# Designing a minibinder against an alphaproteobacterial response regulator

A tyrosine on a strand, beside a helix bearing leucines, was the lone aromatic residue at the site studied here. The target was a response regulator from Alphaproteobacteria, possibly just one domain of it, and the binder was a 71-residue minibinder. All structures were modelled, and every binding outcome was predicted from those models rather than measured.

Target sequence: MVVDDSVVIRGLIGRWVDEERATAVVASHRNGRLAVEDVKRANPDVVVLDIEMPDMDGLTALPLLLKEKPGLVVIIASTLSRRNAEISLKALSLGAADYVPKPEGNSRVTTSPEFRRELIEKIISLGERARRRGQRPMSATLAMQARSASAPA

Starting binder: SEEEKEEFKKLFQKLIRLIKGLRDIEELIKKLRKNKKSDDDDGIIKALEKLRKIIKKKISKGLKKLEKFDI

Structure prediction before any mutation:
């Protein structure tokens, strides 16, 4: 699921995800409210969440997304500034799985192979870990083993 | 300056690792308390709580340092 107020960024990330064999876009939303309303139906393994949105910001949407699907992988995407770093660190404290820096401006995003590579690598790796945990039988023992394996040295 | 931006990035990445580590410790403490089998588990939990406190202090110091950057 891709959540970003920019139609260009949503379209671009969506294309990159669909070009990967291991990933597919199940939903795309312009704000956090629409994402929260749809997360149960869409049942994504990974949400790419922009933290700077006009209707419901990412920091507000994040706890609501995790309430609807506990253990959901949420990757924060934002430009690097002191304020966005503080917001992103708070998002990680609230349960976001990781952070990926966005280049400033839509034109720089379209021309950044580093952003594409970092984002796609994290979607695949974190999404595969989440699928293995979430798709196991509802045995409490298996769920505990999956949680223990989330902290490699 | 470029040096200041690089210091900021390194500090931010360190804080990300500390916050993730703190969450892992908190999950482990919760798991041990739920599945406590012996009084030896109390000693392990106390050691982890001490480590949690140390990591929280490092995060707090790092956040104060982060506030000093103009980026």
């Amino acid at each position: 699921m891709v959540v970003d107020d920019s139609v260009v960024i949503r379209g671009l990330i969506g294309r990159w995800v669909d070009e990967e064999r291991a990933t597919a876009v199940v939903a795309s939303h312009r704000n956090g409210r629409l994402a929260v309303e749809d997360v149960k139906r869409a049942n994504p393994d990974v949400v790419v969440l922009d933290i700077e949105m006009p209707d419901m910001d990412g920091l507000t949407a994040l706890p609501l997304l995790l309430k609807e699907k506990p253990g959901l992988v949420v990757i924060i995407a934002s430009t690097l500034s002191r304020r966005n770093a503080e917001i992103s660190l708070k998002a990680l404290s609230l349960g976001a799985a990781d952070y990926v820096p966005k280049p400033e401006g839509n034109s720089r995003v379209t021309t950044s192979p580093e952003f594409r590579r970092e984002l796609i690598e994290k979607i695949i790796s974190l999404g595969e870990r989440a699928r293995r945990r979430g798709q196991r039988p509802m045995s409490a023992t298996l769920a505990m083993q999956a949680r223990s394996a989330s902290a490699p040295a | 300056s470029e040096e200041e931006k690089e210091e900021f990035k390194k500090l931010f990445q360190k804080l990300i690792r500390l916050i993730k580590g703190l969450r892992d410790i908190e999950e482990l403490i919760k798991k041990l308390r739920k599945n406590k089998k012996s009084d030896d588990d109390d000693g392990i939990i106390k050691a982890l709580e001490k480590l949690r406190k140390i990591i929280k202090k490092k995060i707090s110091k790092g956040l104060k340092k982060l506030e000093k950057f103009d980026i």

At the start, the binder's first helix laid F8, F12, L15, I16 and I19 across a surface that included target L80, L89, L92 and Y99. Binder K20 formed a salt bridge with target D98. Each round applied replacements to the running best, initially this design.

## Round 1: N35H, E67R

Binder N35, in a loop, had no steady target contact, while E67, on the second helix, grazed target R82 and E86. The pair was predicted to strengthen binding and became the running best. H35 still made no steady contact, but R67 formed a salt bridge with E86 and hydrogen-bonded through its backbone to R82. Reversing the charge beside an acidic residue plausibly helped, though it was not tested alone.

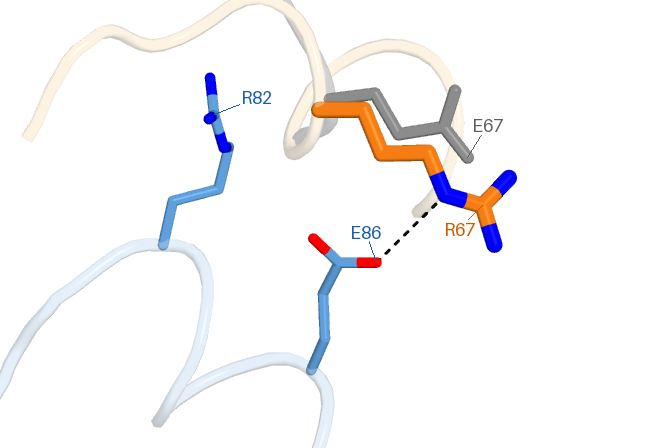
E67R with target R82 and E86, showing the old side chain in gray, the new one in orange and target residues in blue. Each close-up shows one of several predicted models, with close polar atoms joined by dashes; the text follows the consensus of the predictions, so the two can differ.

## Round 2: F12I, L15N, R23Q

On the first helix, binder F12 lay against target L80, A85, S88, L89 and Y99, and L15 against L89. R23 hydrogen-bonded to the backbone of target L92, G95 and A96. The variant was expected to be a much weaker binder and was dropped. It could not be placed reliably, perhaps because a smaller residue at 12 and a polar one at 15 eroded the hydrophobic face.

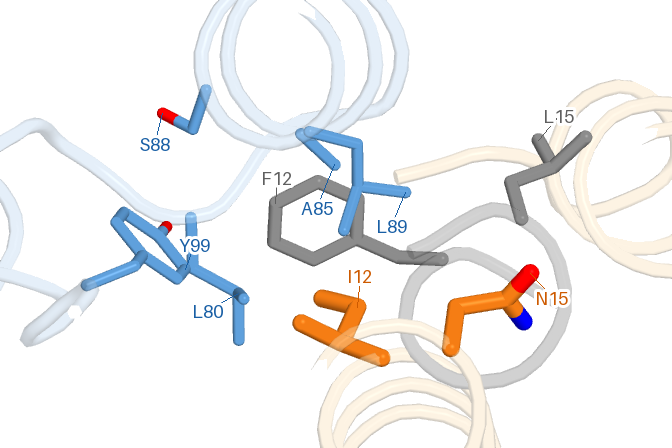
F12I and L15N with target L80, A85, S88, L89 and Y99.

## Round 3: F8Y, F12Y, L66Y

Binder F8 rested on target L80, S81, R82 and A85, next to F12's patch. L66, on the second helix, brushed target R82, A85, E86 and L89. The three tyrosines brought a large predicted loss and were discarded. No dependable pose emerged, but their hydroxyls may have lacked room or hydrogen-bond partners.

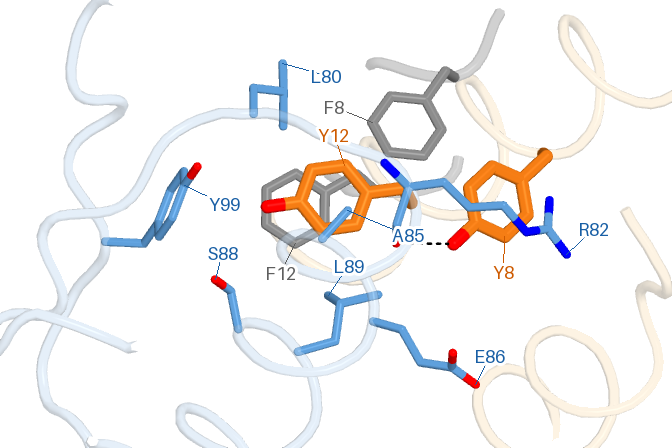
F12Y and F8Y with target L80, R82, A85, E86, S88, L89 and Y99.

## Round 4: F8I, R23M

Binder F8 covered target L80 to R82, and R23 bonded to the backbone around target G95. Replacing both was predicted to weaken binding sharply, so the running best stood. The pose was uncertain. Isoleucine lacks a flat ring and methionine's side chain cannot donate hydrogen bonds, so either could have contributed.

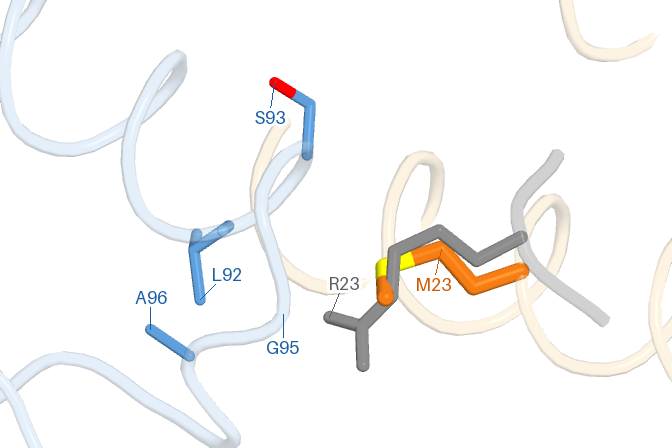
R23M with target L92, S93, G95 and A96.

## Round 5: F8Y, I19L

Binder F8 sat by target L80, and I19, farther along the first helix, met target L89, L92 and S93. These conservative replacements were expected to reduce affinity greatly and were not kept. Without a trustworthy pose, the added hydroxyl and the shifted branch point remained equally plausible causes.

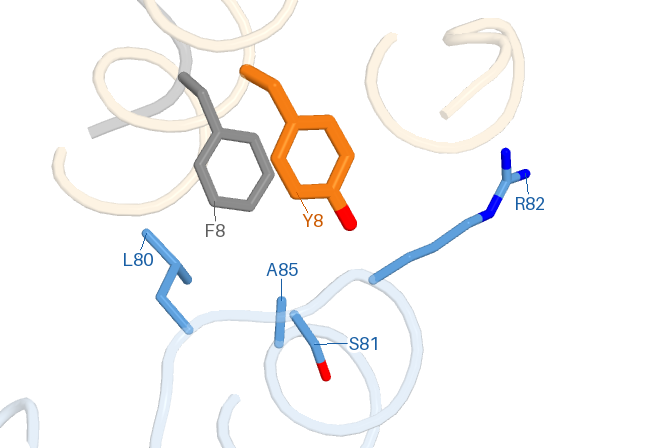
F8Y with target L80, S81, R82 and A85.

## Round 6: F8D, I19T

Binder F8 and I19 held opposite ends of the hydrophobic strip, at target L80 and L92. The replacements were predicted to destabilize the complex severely and were rejected. The model found no convincing placement, probably because polar side chains are costly to bury against leucines.

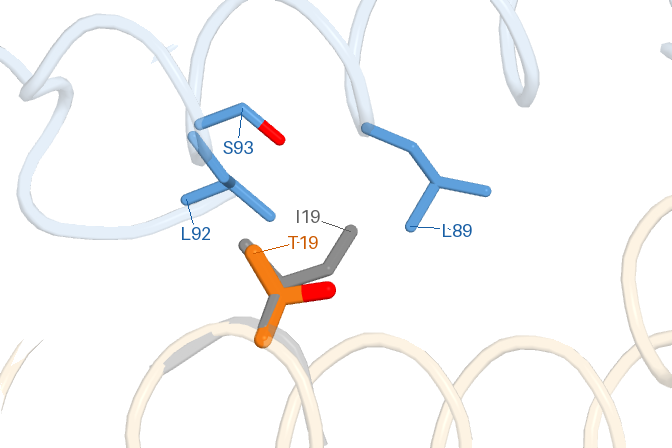
I19T, with the variant laid onto the earlier design's pose, beside target L89, L92 and S93.

## Round 7: I16V, L66Y, F69D

Binder I16 touched target L92, L66 skimmed the helix carrying target E86, and F69, in the tail, made a backbone hydrogen bond to target R82. A large predicted loss left the running best in place. The pose was unresolved, although lost hydrophobic bulk at 16 and 69 or crowding at 66 could have been responsible.

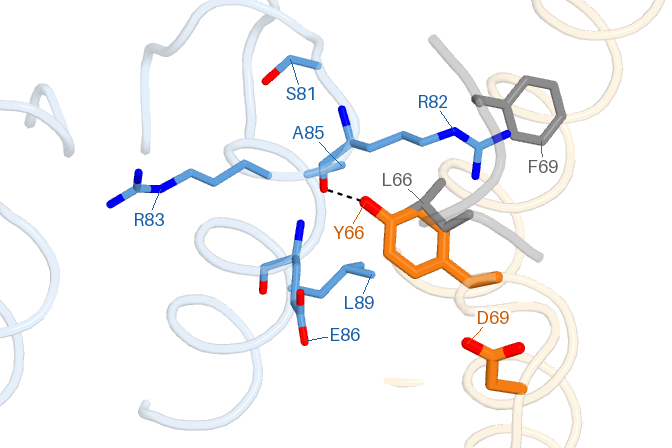
L66Y and F69D with target S81, R82, R83, A85, E86 and L89.

## Round 8: K5M, R23N

Binder K5, early in the first helix, had no steady contact, whereas R23 reached the backbone of target L92, G95 and A96. This design was expected to be a stronger binder and became the running best. M5 lightly touched target L80, and N23 kept only the bond to L92. Arginine's wider network thus appeared dispensable, though neither replacement could take sole credit.

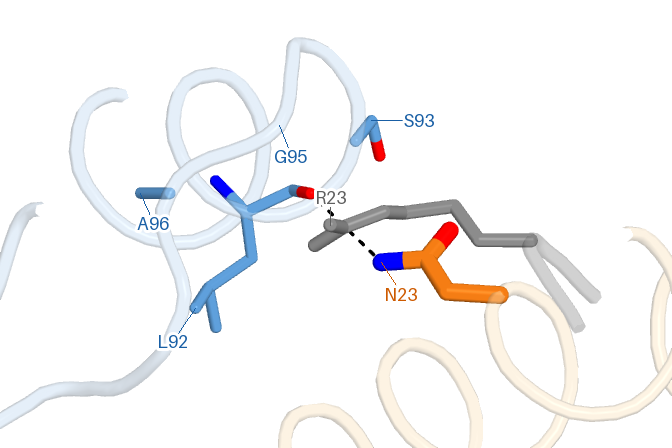
R23N with target L92, S93, G95 and A96.

## Round 9: K9V, L15E, I71L

Binder K9 leaned on target L80 and L15 on L89, while the terminal I71 grazed target L80 to R82. Together the replacements were predicted to weaken binding greatly and were set aside. V9 only just reached L80, L71 brushed R82 alone, and E15 stayed against L89. A carboxylate on that leucine was a likely penalty, alongside thinner coverage of L80.

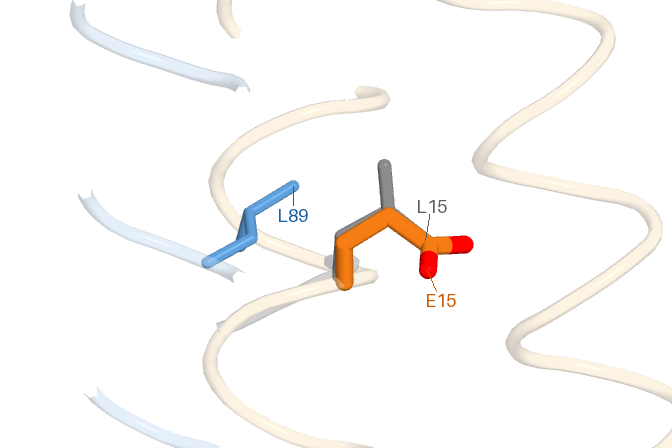
L15E with target L89.

## Round 10: I16K, I19V

Binder I16 contacted target L92 and Y99, and I19 spanned target L89, L92 and S93. The result was a steep predicted loss, and neither replacement advanced. V19 lost L89. K16 kept L92 and gained a salt bridge with target D98, but lost Y99 and approached target K122. Repulsion and lost hydrophobic contact may have outweighed the new bridge.

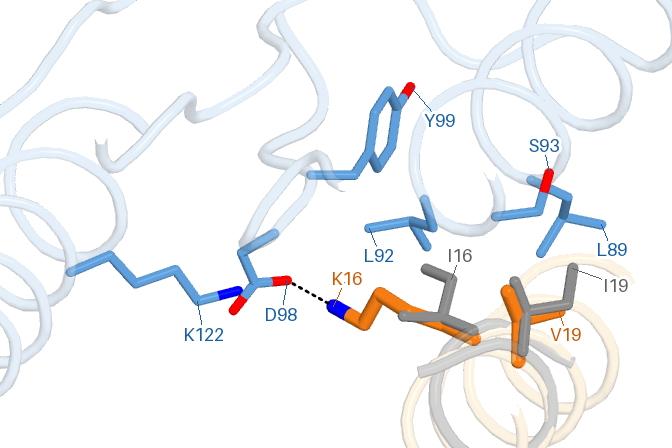
I16K and I19V, with the old binder laid onto the new pose, beside target L89, L92, S93, D98, Y99 and K122.

## Round 11: R67E, I71V

Binder R67 paired with target E86, and I71 sat loosely by target L80 to R82. Predicted binding was essentially unchanged, so the running best stayed. E67 lost the salt bridge, while V71 settled against R82 with a backbone-to-backbone hydrogen bond. Either the effects offset each other or the bridge mattered little.

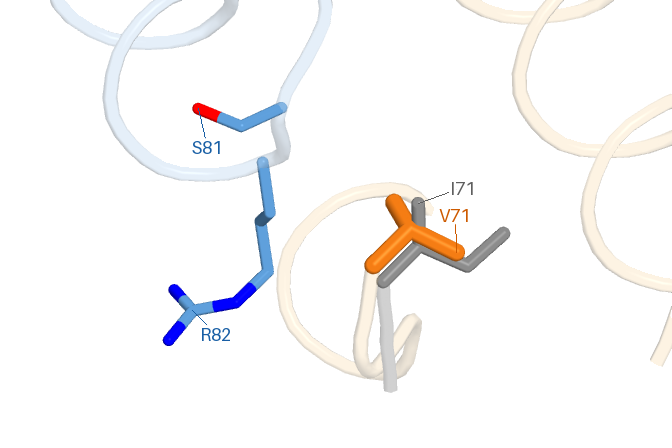
I71V, with the old binder laid onto the new pose, beside target S81 and R82.

## Round 12: F8W, L66H

Binder F8 contacted target L80, S81, R82 and A85, with L66 at the edge of that patch. The variant was expected to be a far weaker binder and was abandoned. W8 lost R82, and H66 lost leucine's light touch on target L89. The larger ring may have fitted poorly, though histidine's polarity could also have hurt.

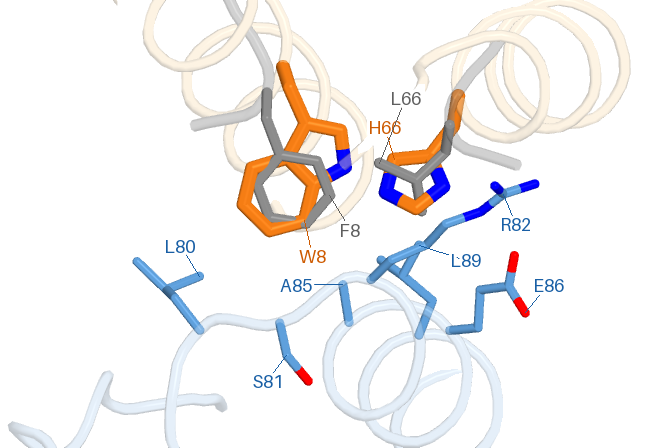
F8W and L66H with target L80, S81, R82, A85, E86 and L89.

## Round 13: F8I, N23E, F69Y

Binder F8 and F69 both met target R82, and N23 hydrogen-bonded to the backbone of target L92. The set was predicted to destabilize the complex substantially and was not carried forward. No reliable pose was available to explain it, but the ring at 8 was gone again, and glutamate cannot donate to a backbone carbonyl.

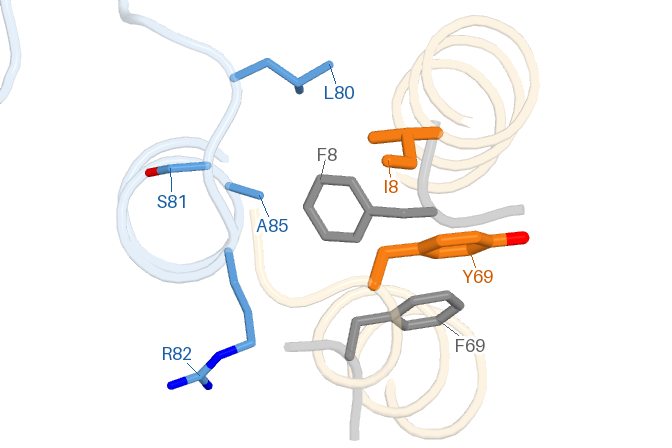
F8I and F69Y with target L80, S81, R82 and A85.

## Round 14: I19V, K31G, E49K

Binder I19 touched target L89, L92 and S93, while K31 on the first helix and E49 on the second had no steady contacts. The combination was expected to enhance affinity and became the running best. V19 kept L92 and S93, K49 made no steady contact, and G31 brushed target S139 and A143. Binder E27 now met target L142, and binder L32 met A143 and A146.

Removing the side chain at 31 may have let this additional target helix approach, although no variant isolated it. The tolerance of V19 also pointed toward I16K as the main liability in round 10.

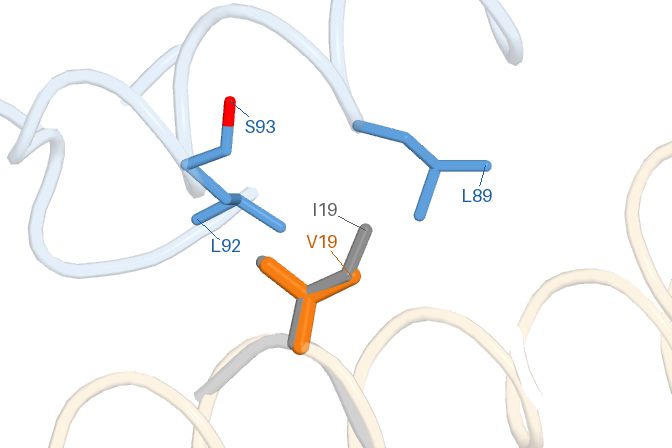
I19V, with the old binder laid onto the new pose, beside target L89, L92 and S93.

## Round 15: F12K, L32E

Binder F12 lay on target L80, A85, L89 and Y99, and L32 on target A143, A146 and R147. Charging both positions gave a large predicted loss, and the variant was dropped. Its placement was uncertain, plausibly because each of two largely hydrophobic patches now faced a charge.

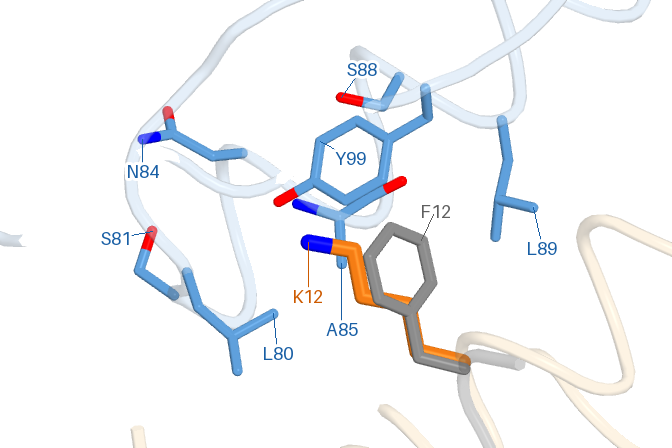
F12K, with the variant laid onto the earlier design's pose, beside target L80, S81, N84, A85, S88, L89 and Y99.

## Round 16: I16V, R67E, I71N

Binder I16 touched target L92 and Y99, R67 paired with target E86, and I71 skimmed target L80 to R82. These replacements were predicted to weaken binding considerably and were not adopted. V16 lost Y99, E67 had no steady contact, and N71 grazed only R82. Binder F12 gained target S88, and binder K37 no longer lay near the like-charged target R147, but these shifts apparently did not compensate. Since R67E had been tolerated in round 11, the replacements at 16 and 71 were the likelier causes.

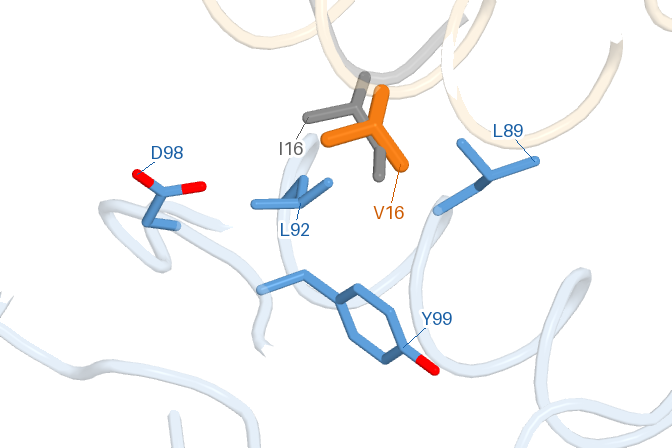
I16V with target L89, L92, D98 and Y99.

## The final design

The best design overall came from round 14 and carried K5M, I19V, R23N, K31G, N35H, E49K and E67R. It was expected to be a much stronger binder than the start, and its interface was modelled with confidence.

Final binder: SEEEMEEFKKLFQKLIRLVKGLNDIEELIKGLRKHKKSDDDDGIIKALKKLRKIIKKKISKGLKKLRKFDI

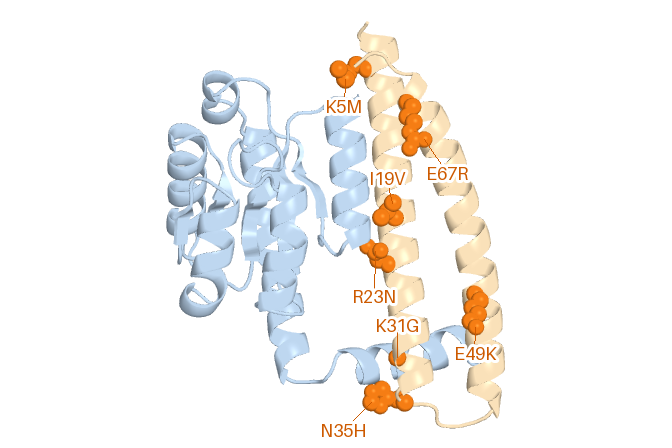
The whole final complex, with the target in pale blue, the binder in pale orange and side chains that differ from the start as orange spheres.

## What this target wants

The predictions favored a hydrophobic helix face across target L80, A85, L89, L92 and Y99. That meant phenylalanine at binder positions 8 and 12, leucine at 15, isoleucine at 16, and isoleucine or valine at 19. Around it, binder K20 paired with target D98, N23 bonded to the backbone of target L92, and F69's backbone bonded to target R82. Binder R67 paired with target E86, but appeared less essential.

The favored design also engaged target S139 to S150. With glycine at binder position 31, L28 and L32 lay against the helix around target A146. Binder H35 hydrogen-bonded to target S139, D41 formed a salt bridge with target R147, and I44 met R147 and S150.

The predictions argued against charged or polar residues on the hydrophobic face, shortening binder I16, and replacing F8 or F12 even with other aromatics. Replacements always came in groups, so these preferences were inferences from recurring patterns.